# A Minibinder Against a Bacterial Transcriptional Repressor

The target is a bacterial transcriptional repressor, possibly a single domain of it; the binder is a 93-residue helical minibinder.

Target sequence: MAKTSTSLRRSDEGREALRERLQAKGYHLTRQRMAVYEALSRIPHHPTAEEVFLAVKKRLPRISLATVYKNLEALVQCGAAAKLTYGGDSARYDIRTDHHDHVRCLRCGKIWDIEPRAGSSRVTPMELPKGFQVLECRVEFVGYCRSCRR

Starting binder sequence: NKKKEIEEEKKKYNELMKLFKEALKKGGGDLKKAREEFKKEAKKLVEEKPNDPDLEMYMAIFAFYLKNAKSPEEALKQAKEEYKEFLKDMEEQ

In silico complex, binder last:
Amino acid sequence: MAKTSTSLRRSDEGREALRERLQAKGYHLTRQRMAVYEALSRIPHHPTAEEVFLAVKKRLPRISLATVYKNLEALVQCGAAAKLTYGGDSARYDIRTDHHDHVRCLRCGKIWDIEPRAGSSRVTPMELPKGFQVLECRVEFVGYCRSCRR
Amino acid sequence: NKKKEIEEEKKKYNELMKLFKEALKKGGGDLKKAREEFKKEAKKLVEEKPNDPDLEMYMAIFAFYLKNAKSPEEALKQAKEEYKEFLKDMEEQ
């Protein structure tokens, strides 16, 4: 069984892919940036920068919130994370960069990933402005999560 | 270049620090009032420079200090201490 060996090689390949993405945008892979990436990957519900900061600070006590924000933005610019901005609330960050849909709780602001239904395709709005070119379509369901519903 | 970029970031941070200190003063010891005042004044600044995402980030950072601290004195101390660490990190990039 090569599961442990395969897991270690995948971790190394993921780290090298991240380094290459960062370098293509003029960034270096630093200990702080790696810690931010790891924290982002482990926190459910697409955390805010502040939530990432509190998690990273447990391992890197001197890290500043500004540094966490800068590292998250570098990850977004290099394609290793996505930034989610809805309704004027604080931005949330998603480790997934592939196209996918979300659900958002109006009370707590948490966002979950959802997968498209099997065989489904993106729906283009029927009444587009004259001459409008559609480049993408995103779906968000808005409501109340289990913890927040009445 | 990089040194010029760092100085521009310092200017943005210092501008919000000024609003933060004014908000603490206007709050009269009430951090909730200070945060509301800060967000109001900082939002005006962000609206004047809508294509500057760093300014929005710094606004969120200072608002967090006002939410997280136990007192106005602690909020200011945390902001100053974290700025020192931020400068160190920026210069080491």

Every structure here, and every verdict of stronger or weaker binding, was computed from a modelled interface, not measured.

## The Site

The target's surface combined greasy residues (Phe53, Leu65, Ala66), the aromatic Tyr69, polar Gln32, Ser64 and Thr67, and positive Arg62 and Lys70. The binder met it mainly with helices 3 and 4. On helix 3, Asp54 paired with the target's Lys70, while Met57, Ile61 and Phe64 supplied packing. On helix 4, Glu82, Phe86 and Asp89 reached Leu65, Ala66 and Thr67 respectively, among others.

## Helices 3 and 4 over Leu65 to Lys70

The first mutant carried three substitutions: aspartate 54 to alanine, phenylalanine 64 to leucine and phenylalanine 86 to serine. Taken together, they appeared to disfavor binding in the prediction, and the parent was kept. Ala54 lost the salt bridge to the target's Lys70, Leu64 kept Glu50 but lost Phe53 and Leu65, and Ser86 exchanged packing on Ala66 and Lys70 for a hydrogen bond to Lys70. Lost charge pairing and lost bulk probably both contributed.

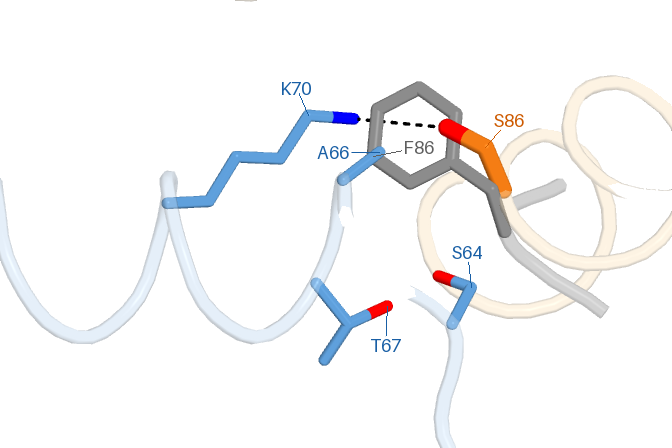
Phenylalanine 86 to serine near the target's Ser64, Ala66, Thr67 and Lys70, with the old side chain gray, the new one orange and target residues blue. In every panel, a dashed line is a polar contact in that particular model; the text goes by what most predictions agree on, which may be fewer bonds.

The next mutant combined methionine 57 to tyrosine, glutamate 82 to arginine and phenylalanine 86 to histidine. Against the parent it was predicted to be much weaker, and it was dropped. Met57 had packed on the target's Tyr69, Glu82 had held the backbone of Leu65, and Phe86 had covered Ala66 and Lys70. The model found no dependable placement for the mutant, so its new contacts cannot be read or the blame divided.

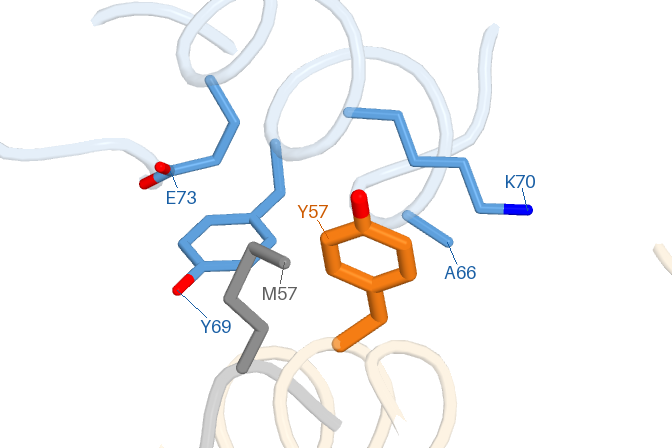
Methionine 57 to tyrosine, drawn with the target's Ala66, Tyr69, Lys70 and Glu73.

Tyrosine 58 to phenylalanine, alanine 60 to phenylalanine and phenylalanine 86 to tyrosine came next. This mutant appeared to have no real effect on predicted binding, and the parent stayed. Phe58, like Tyr58, made no steady contact. Phe60 gained packing on the target's Ala49, Glu50, Leu65 and Tyr69, but Ile61 lost Tyr69. Tyr86 packed on Ala66 and Lys70 just as Phe86 had, plausibly because both side chains are aromatic rings.

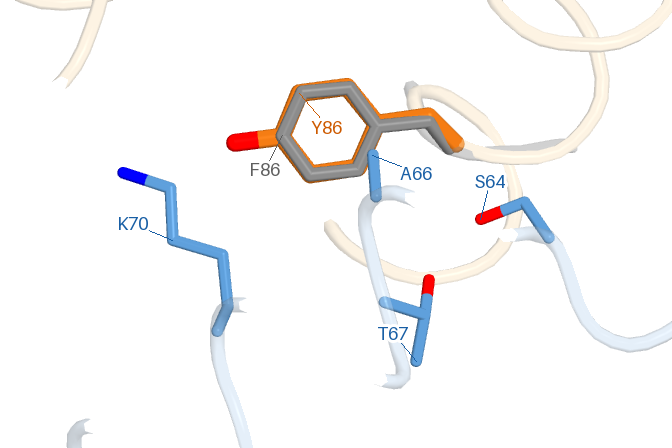
Phenylalanine 86 to tyrosine beside the target's Ser64, Ala66, Thr67 and Lys70.

Another mutant paired alanine 60 to lysine with phenylalanine 86 to histidine. Following these substitutions, the binder was predicted to bind the target more tightly, and it became the new parent. Lys60 packed on the target's Tyr69, which Ala60 had scarcely reached. His86 kept the packing on Ala66 and Lys70 and added a hydrogen bond to Thr67, perhaps because its ring is both aromatic and polar. Histidine 86 had also been in the much weaker mutant with Tyr57 and Arg82, so its value may depend on its neighbors.

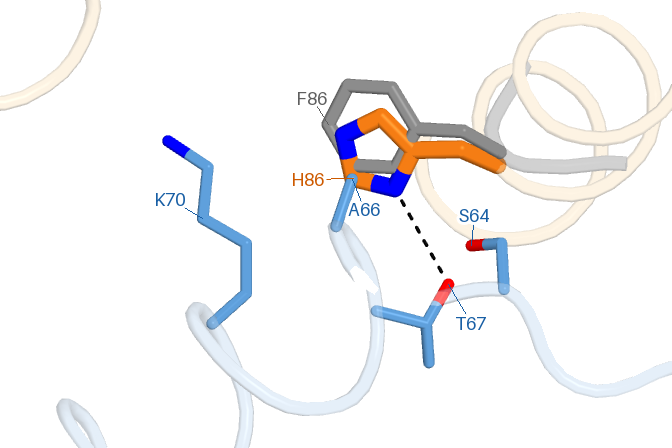
Phenylalanine 86 to histidine near the target's Ser64, Ala66, Thr67 and Lys70.

## The Arg62 Corner and the Gln32 Edge

On helix 4, lysine 88 to glutamate was joined with aspartate 89 to asparagine. Together they appeared to disfavor binding in the prediction, and the parent was retained. Neither Lys88 nor Glu88 made steady contact, and Asn89 kept Asp89's hydrogen bonds to the target's Gln32 and Thr67. Lys60 lost its packing on Tyr69, but these contacts leave the result largely unexplained.

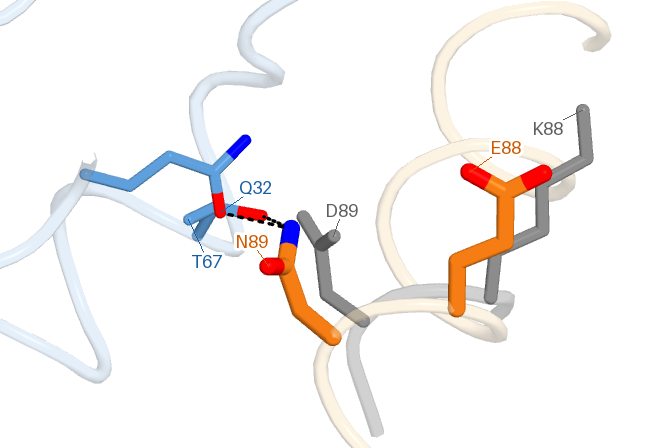
Lysine 88 to glutamate and aspartate 89 to asparagine, with the target's Gln32 and Thr67.

A four-part mutant had asparagine 51 to glycine, methionine 57 to serine, isoleucine 61 to alanine and aspartate 89 to asparagine. Against the parent, it was predicted to be much weaker, and it was rejected. Position 51 touched nothing before or after. Ser57 only grazed the target's Tyr69 and Lys70, where Met57 had packed on both and on Ala66; Ala61 kept Leu65 but lost Ala66 and Tyr69. Asn89 gave up Thr67 for the backbone of Arg62. The shrinking of two helix 3 side chains is a likely factor.

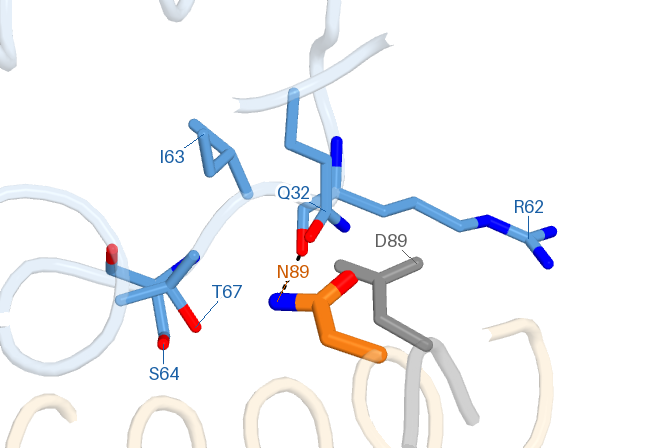
Aspartate 89 to asparagine, with the target's Gln32, Arg62, Ile63, Ser64 and Thr67.

Methionine 57 to aspartate, isoleucine 61 to alanine, glutamate 85 to phenylalanine and lysine 88 to glutamate were then made at once. The mutant appeared to improve binding to the target in the prediction, and became the parent. Asp57 still packed on the target's Tyr69, and Ala61 on Leu65. Phe85 packed on Arg62 in place of Glu85's salt bridge, while Glu88 formed a salt bridge of its own there. That opposite charge near Arg62 may have helped, though no single substitution was isolated.

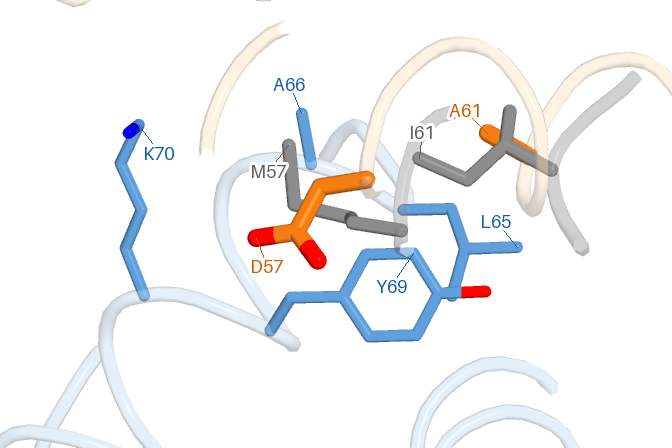
Methionine 57 to aspartate and isoleucine 61 to alanine, facing the target's Leu65, Ala66, Tyr69 and Lys70.

## The Helix Core and Its Surroundings

The following mutant held tyrosine 58 to valine, alanine 61 to methionine and histidine 86 to leucine. With these changes, the binder was predicted to bind far less tightly, and the parent stood. Tyr58 and His86 had both packed on the target's Ala66, and Ala61 on Leu65. With no dependable modelled placement, the replacements' contacts are unknown.

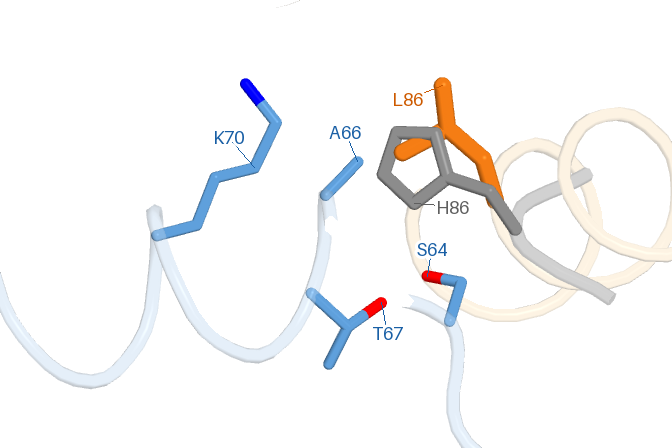
Histidine 86 to leucine, shown with the target's Ser64, Ala66, Thr67 and Lys70.

Leucine 19 to isoleucine, on helix 1, was tested with glutamine 93 to asparagine, in the tail. The pair appeared to be binding-neutral in the prediction, so the parent was unchanged. Neither position made steady target contact before or after, which fits the result.

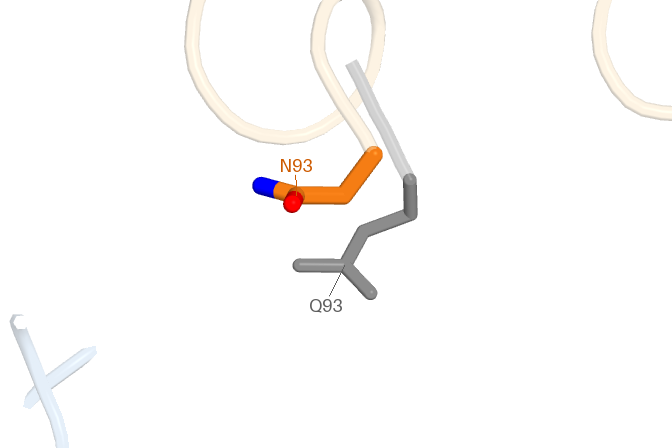
Glutamine 93 to asparagine, with no target residue close enough to be drawn.

Lysine 4 to glutamate, asparagine 51 to glycine, aspartate 57 to methionine and glutamate 82 to aspartate formed another mutant. Against the parent, it was predicted to be much weaker, and it was set aside. Positions 4 and 51 made no steady contact. Met57 actually gained packing on the target's Ala66 and Lys70. Asp82 gained a salt bridge with Lys57 but lost Glu82's packing on Leu65 and hydrogen bonds to the backbone of Leu65 and Ala66, possibly because its side chain is shorter.

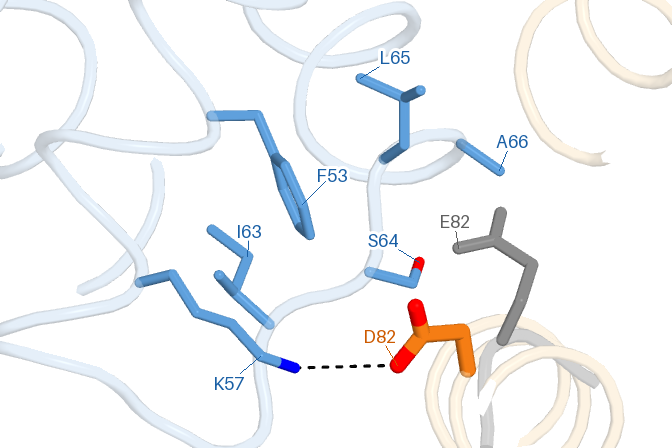
Glutamate 82 to aspartate, with the target's Phe53, Lys57, Ile63, Ser64, Leu65 and Ala66.

## The Polar Edge and the Lys70 Patch

Proline 50 to glycine, tyrosine 58 to isoleucine and aspartate 89 to asparagine came together next. The mutant appeared to improve predicted binding to the target, and was carried forward as the parent. Gly50 touched nothing, and Ile58 lost Tyr58's packing on Ala66. Asn89 packed on the target's Gln32 and Thr67 and made hydrogen bonds to Ser64, Thr67 and the backbone of Arg62 and Ser64. Its neutral, polar amide may suit this edge, although asparagine 89 had also appeared in two weaker mutants.

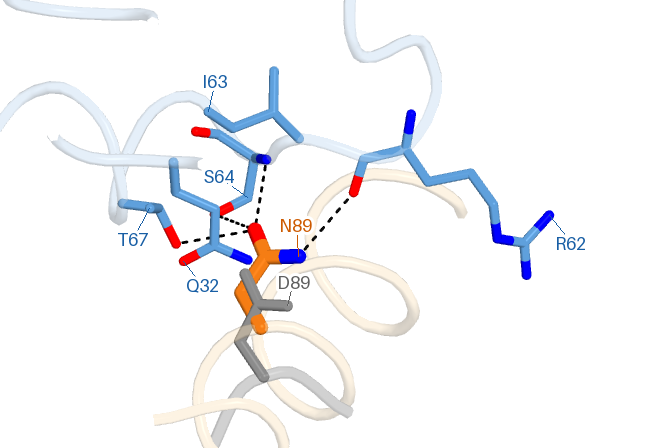
Aspartate 89 to asparagine, with the target's Gln32, Arg62, Ile63, Ser64 and Thr67.

On helix 3, aspartate 57 to lysine was combined with alanine 61 to leucine. Following these substitutions, the binder was predicted to bind the target far less tightly, and the parent remained. Leu61 gained packing on the target's Ala66 and Tyr69. Lys57, however, lost Asp57's packing on Tyr69 and salt bridge with Lys70, and Asp54 lost its own salt bridge there. Bringing positive charge toward Lys70 was probably unfavorable.

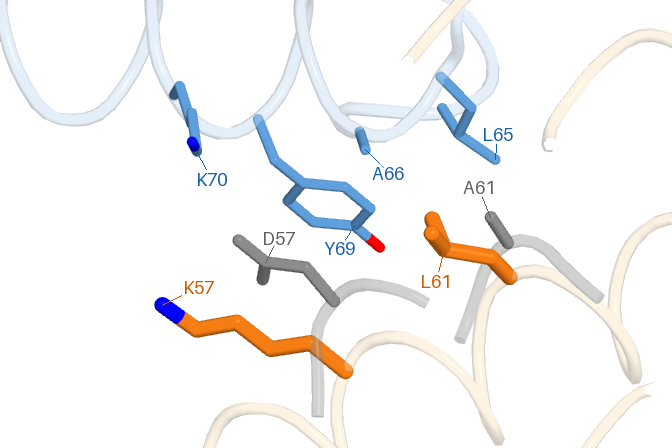
Aspartate 57 to lysine and alanine 61 to leucine, near the target's Leu65, Ala66, Tyr69 and Lys70.

Alanine 61 to methionine, tyrosine 65 to alanine, phenylalanine 85 to alanine and glutamate 92 to tyrosine were made as one mutant. As a set, they appeared strongly to disfavor binding in the prediction, and the parent was kept. Ala61 had packed on the target's Leu65, Tyr65 on Phe53 and Phe85 on Arg62, while Glu92 had a hydrogen bond to Gln32. The model gave no trustworthy new pose, but removing two aromatic side chains may have cost packing.

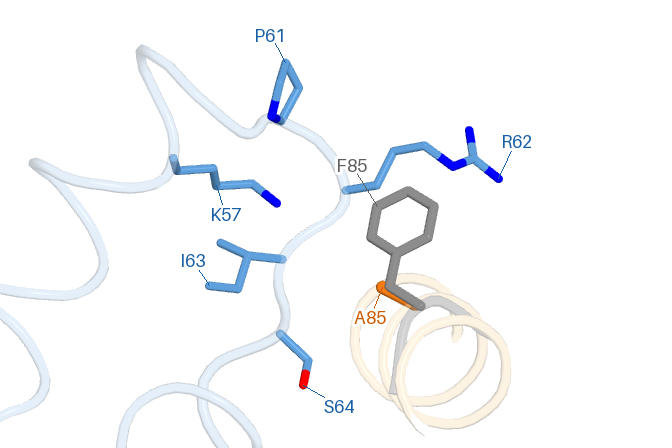
Phenylalanine 85 to alanine, with the target's Lys57, Pro61, Arg62, Ile63 and Ser64.

Aspartate 54 to phenylalanine was joined with asparagine 89 to glutamine. Against the parent, this mutant was predicted to be weaker, and it was not adopted. Phe54 merely brushed the target's Ala66, and the salt bridges from positions 54 and 57 to Lys70 both vanished. Gln89 kept Thr67 and the backbone of Arg62 but lost Gln32 and Ser64. The loss of charge pairing at Lys70 is a plausible cause.

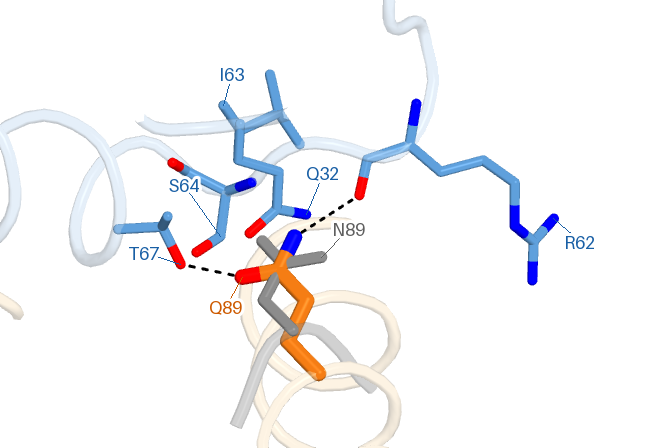
Asparagine 89 to glutamine, with the target's Gln32, Arg62, Ile63, Ser64 and Thr67.

Glutamate 9 to arginine, tyrosine 65 to glutamate and glutamate 92 to valine made up a further mutant. It appeared to impair binding to the target severely in the prediction, and the parent was retained. Glu9 had barely met the target's Lys70, Tyr65 had packed on Phe53, and Glu92 had made a hydrogen bond to Gln32. Valine cannot make that side-chain hydrogen bond, but without a reliable pose the cause stays open.

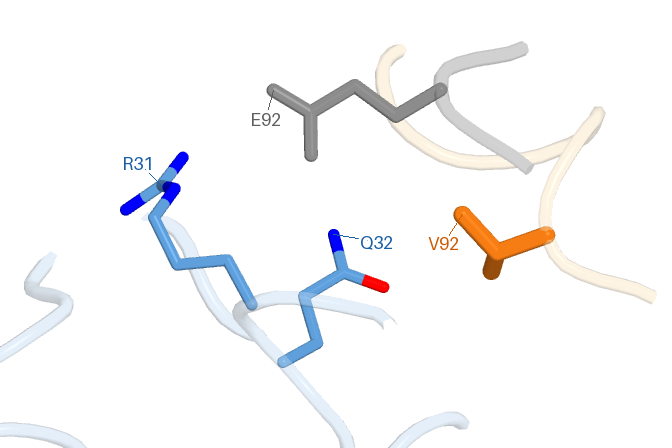
Glutamate 92 to valine, near the target's Arg31 and Gln32.

## The Complete Interface

The best design was the mutant that introduced Gly50, Ile58 and Asn89, built on the earlier changes at positions 57, 60, 61, 85, 86 and 88. It was predicted to bind far more tightly than the starting binder.

Final binder sequence: NKKKEIEEEKKKYNELMKLFKEALKKGGGDLKKAREEFKKEAKKLVEEKGNDPDLEDIMKAFAFYLKNAKSPEEALKQAKEEYKFHLENMEEQ

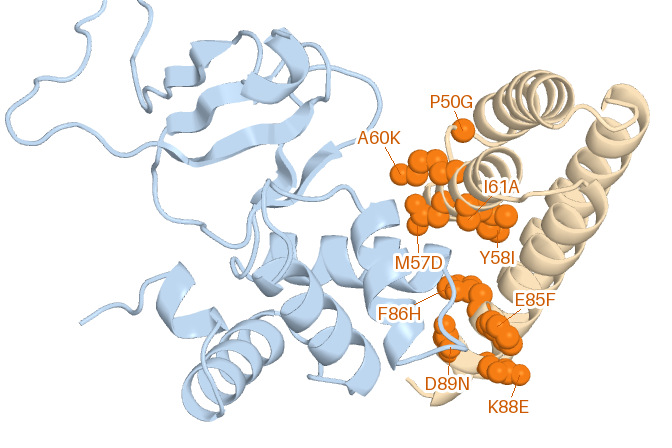
The whole final complex, with the target pale blue, the binder pale orange and the side chains that differ from the start as orange spheres.

## What This Target Wants from a Binder

The predictions favor negative charge facing the target's Lys70: aspartate at binder positions 54 and 57, with lysine at 57 especially suspect. Beside them, Lys60 can pack on Tyr69. Position 61 did best as alanine in the later designs; leucine and methionine there accompanied large losses, even where leucine gained contacts.

Aromatic side chains appear to suit Phe64 and Tyr65, around the target's Phe53, and Phe85, against Arg62. Glu88 adds opposite charge at Arg62, though it helped only in some company. Glu82 seems worth keeping for its hold on the backbone of Leu65 and Ala66; both arginine and the shorter aspartate came with large losses.

At position 86, histidine combines packing with hydrogen bonds, whereas serine and leucine fared poorly in their mutants. Asn89 serves the polar edge at Gln32, Ser64 and Thr67, but its benefit depended on context, and glutamine kept fewer contacts. Glu92 also reaches Gln32 and is best left alone. Because most substitutions were tested in groups, these are preferences to test one at a time, not settled rules.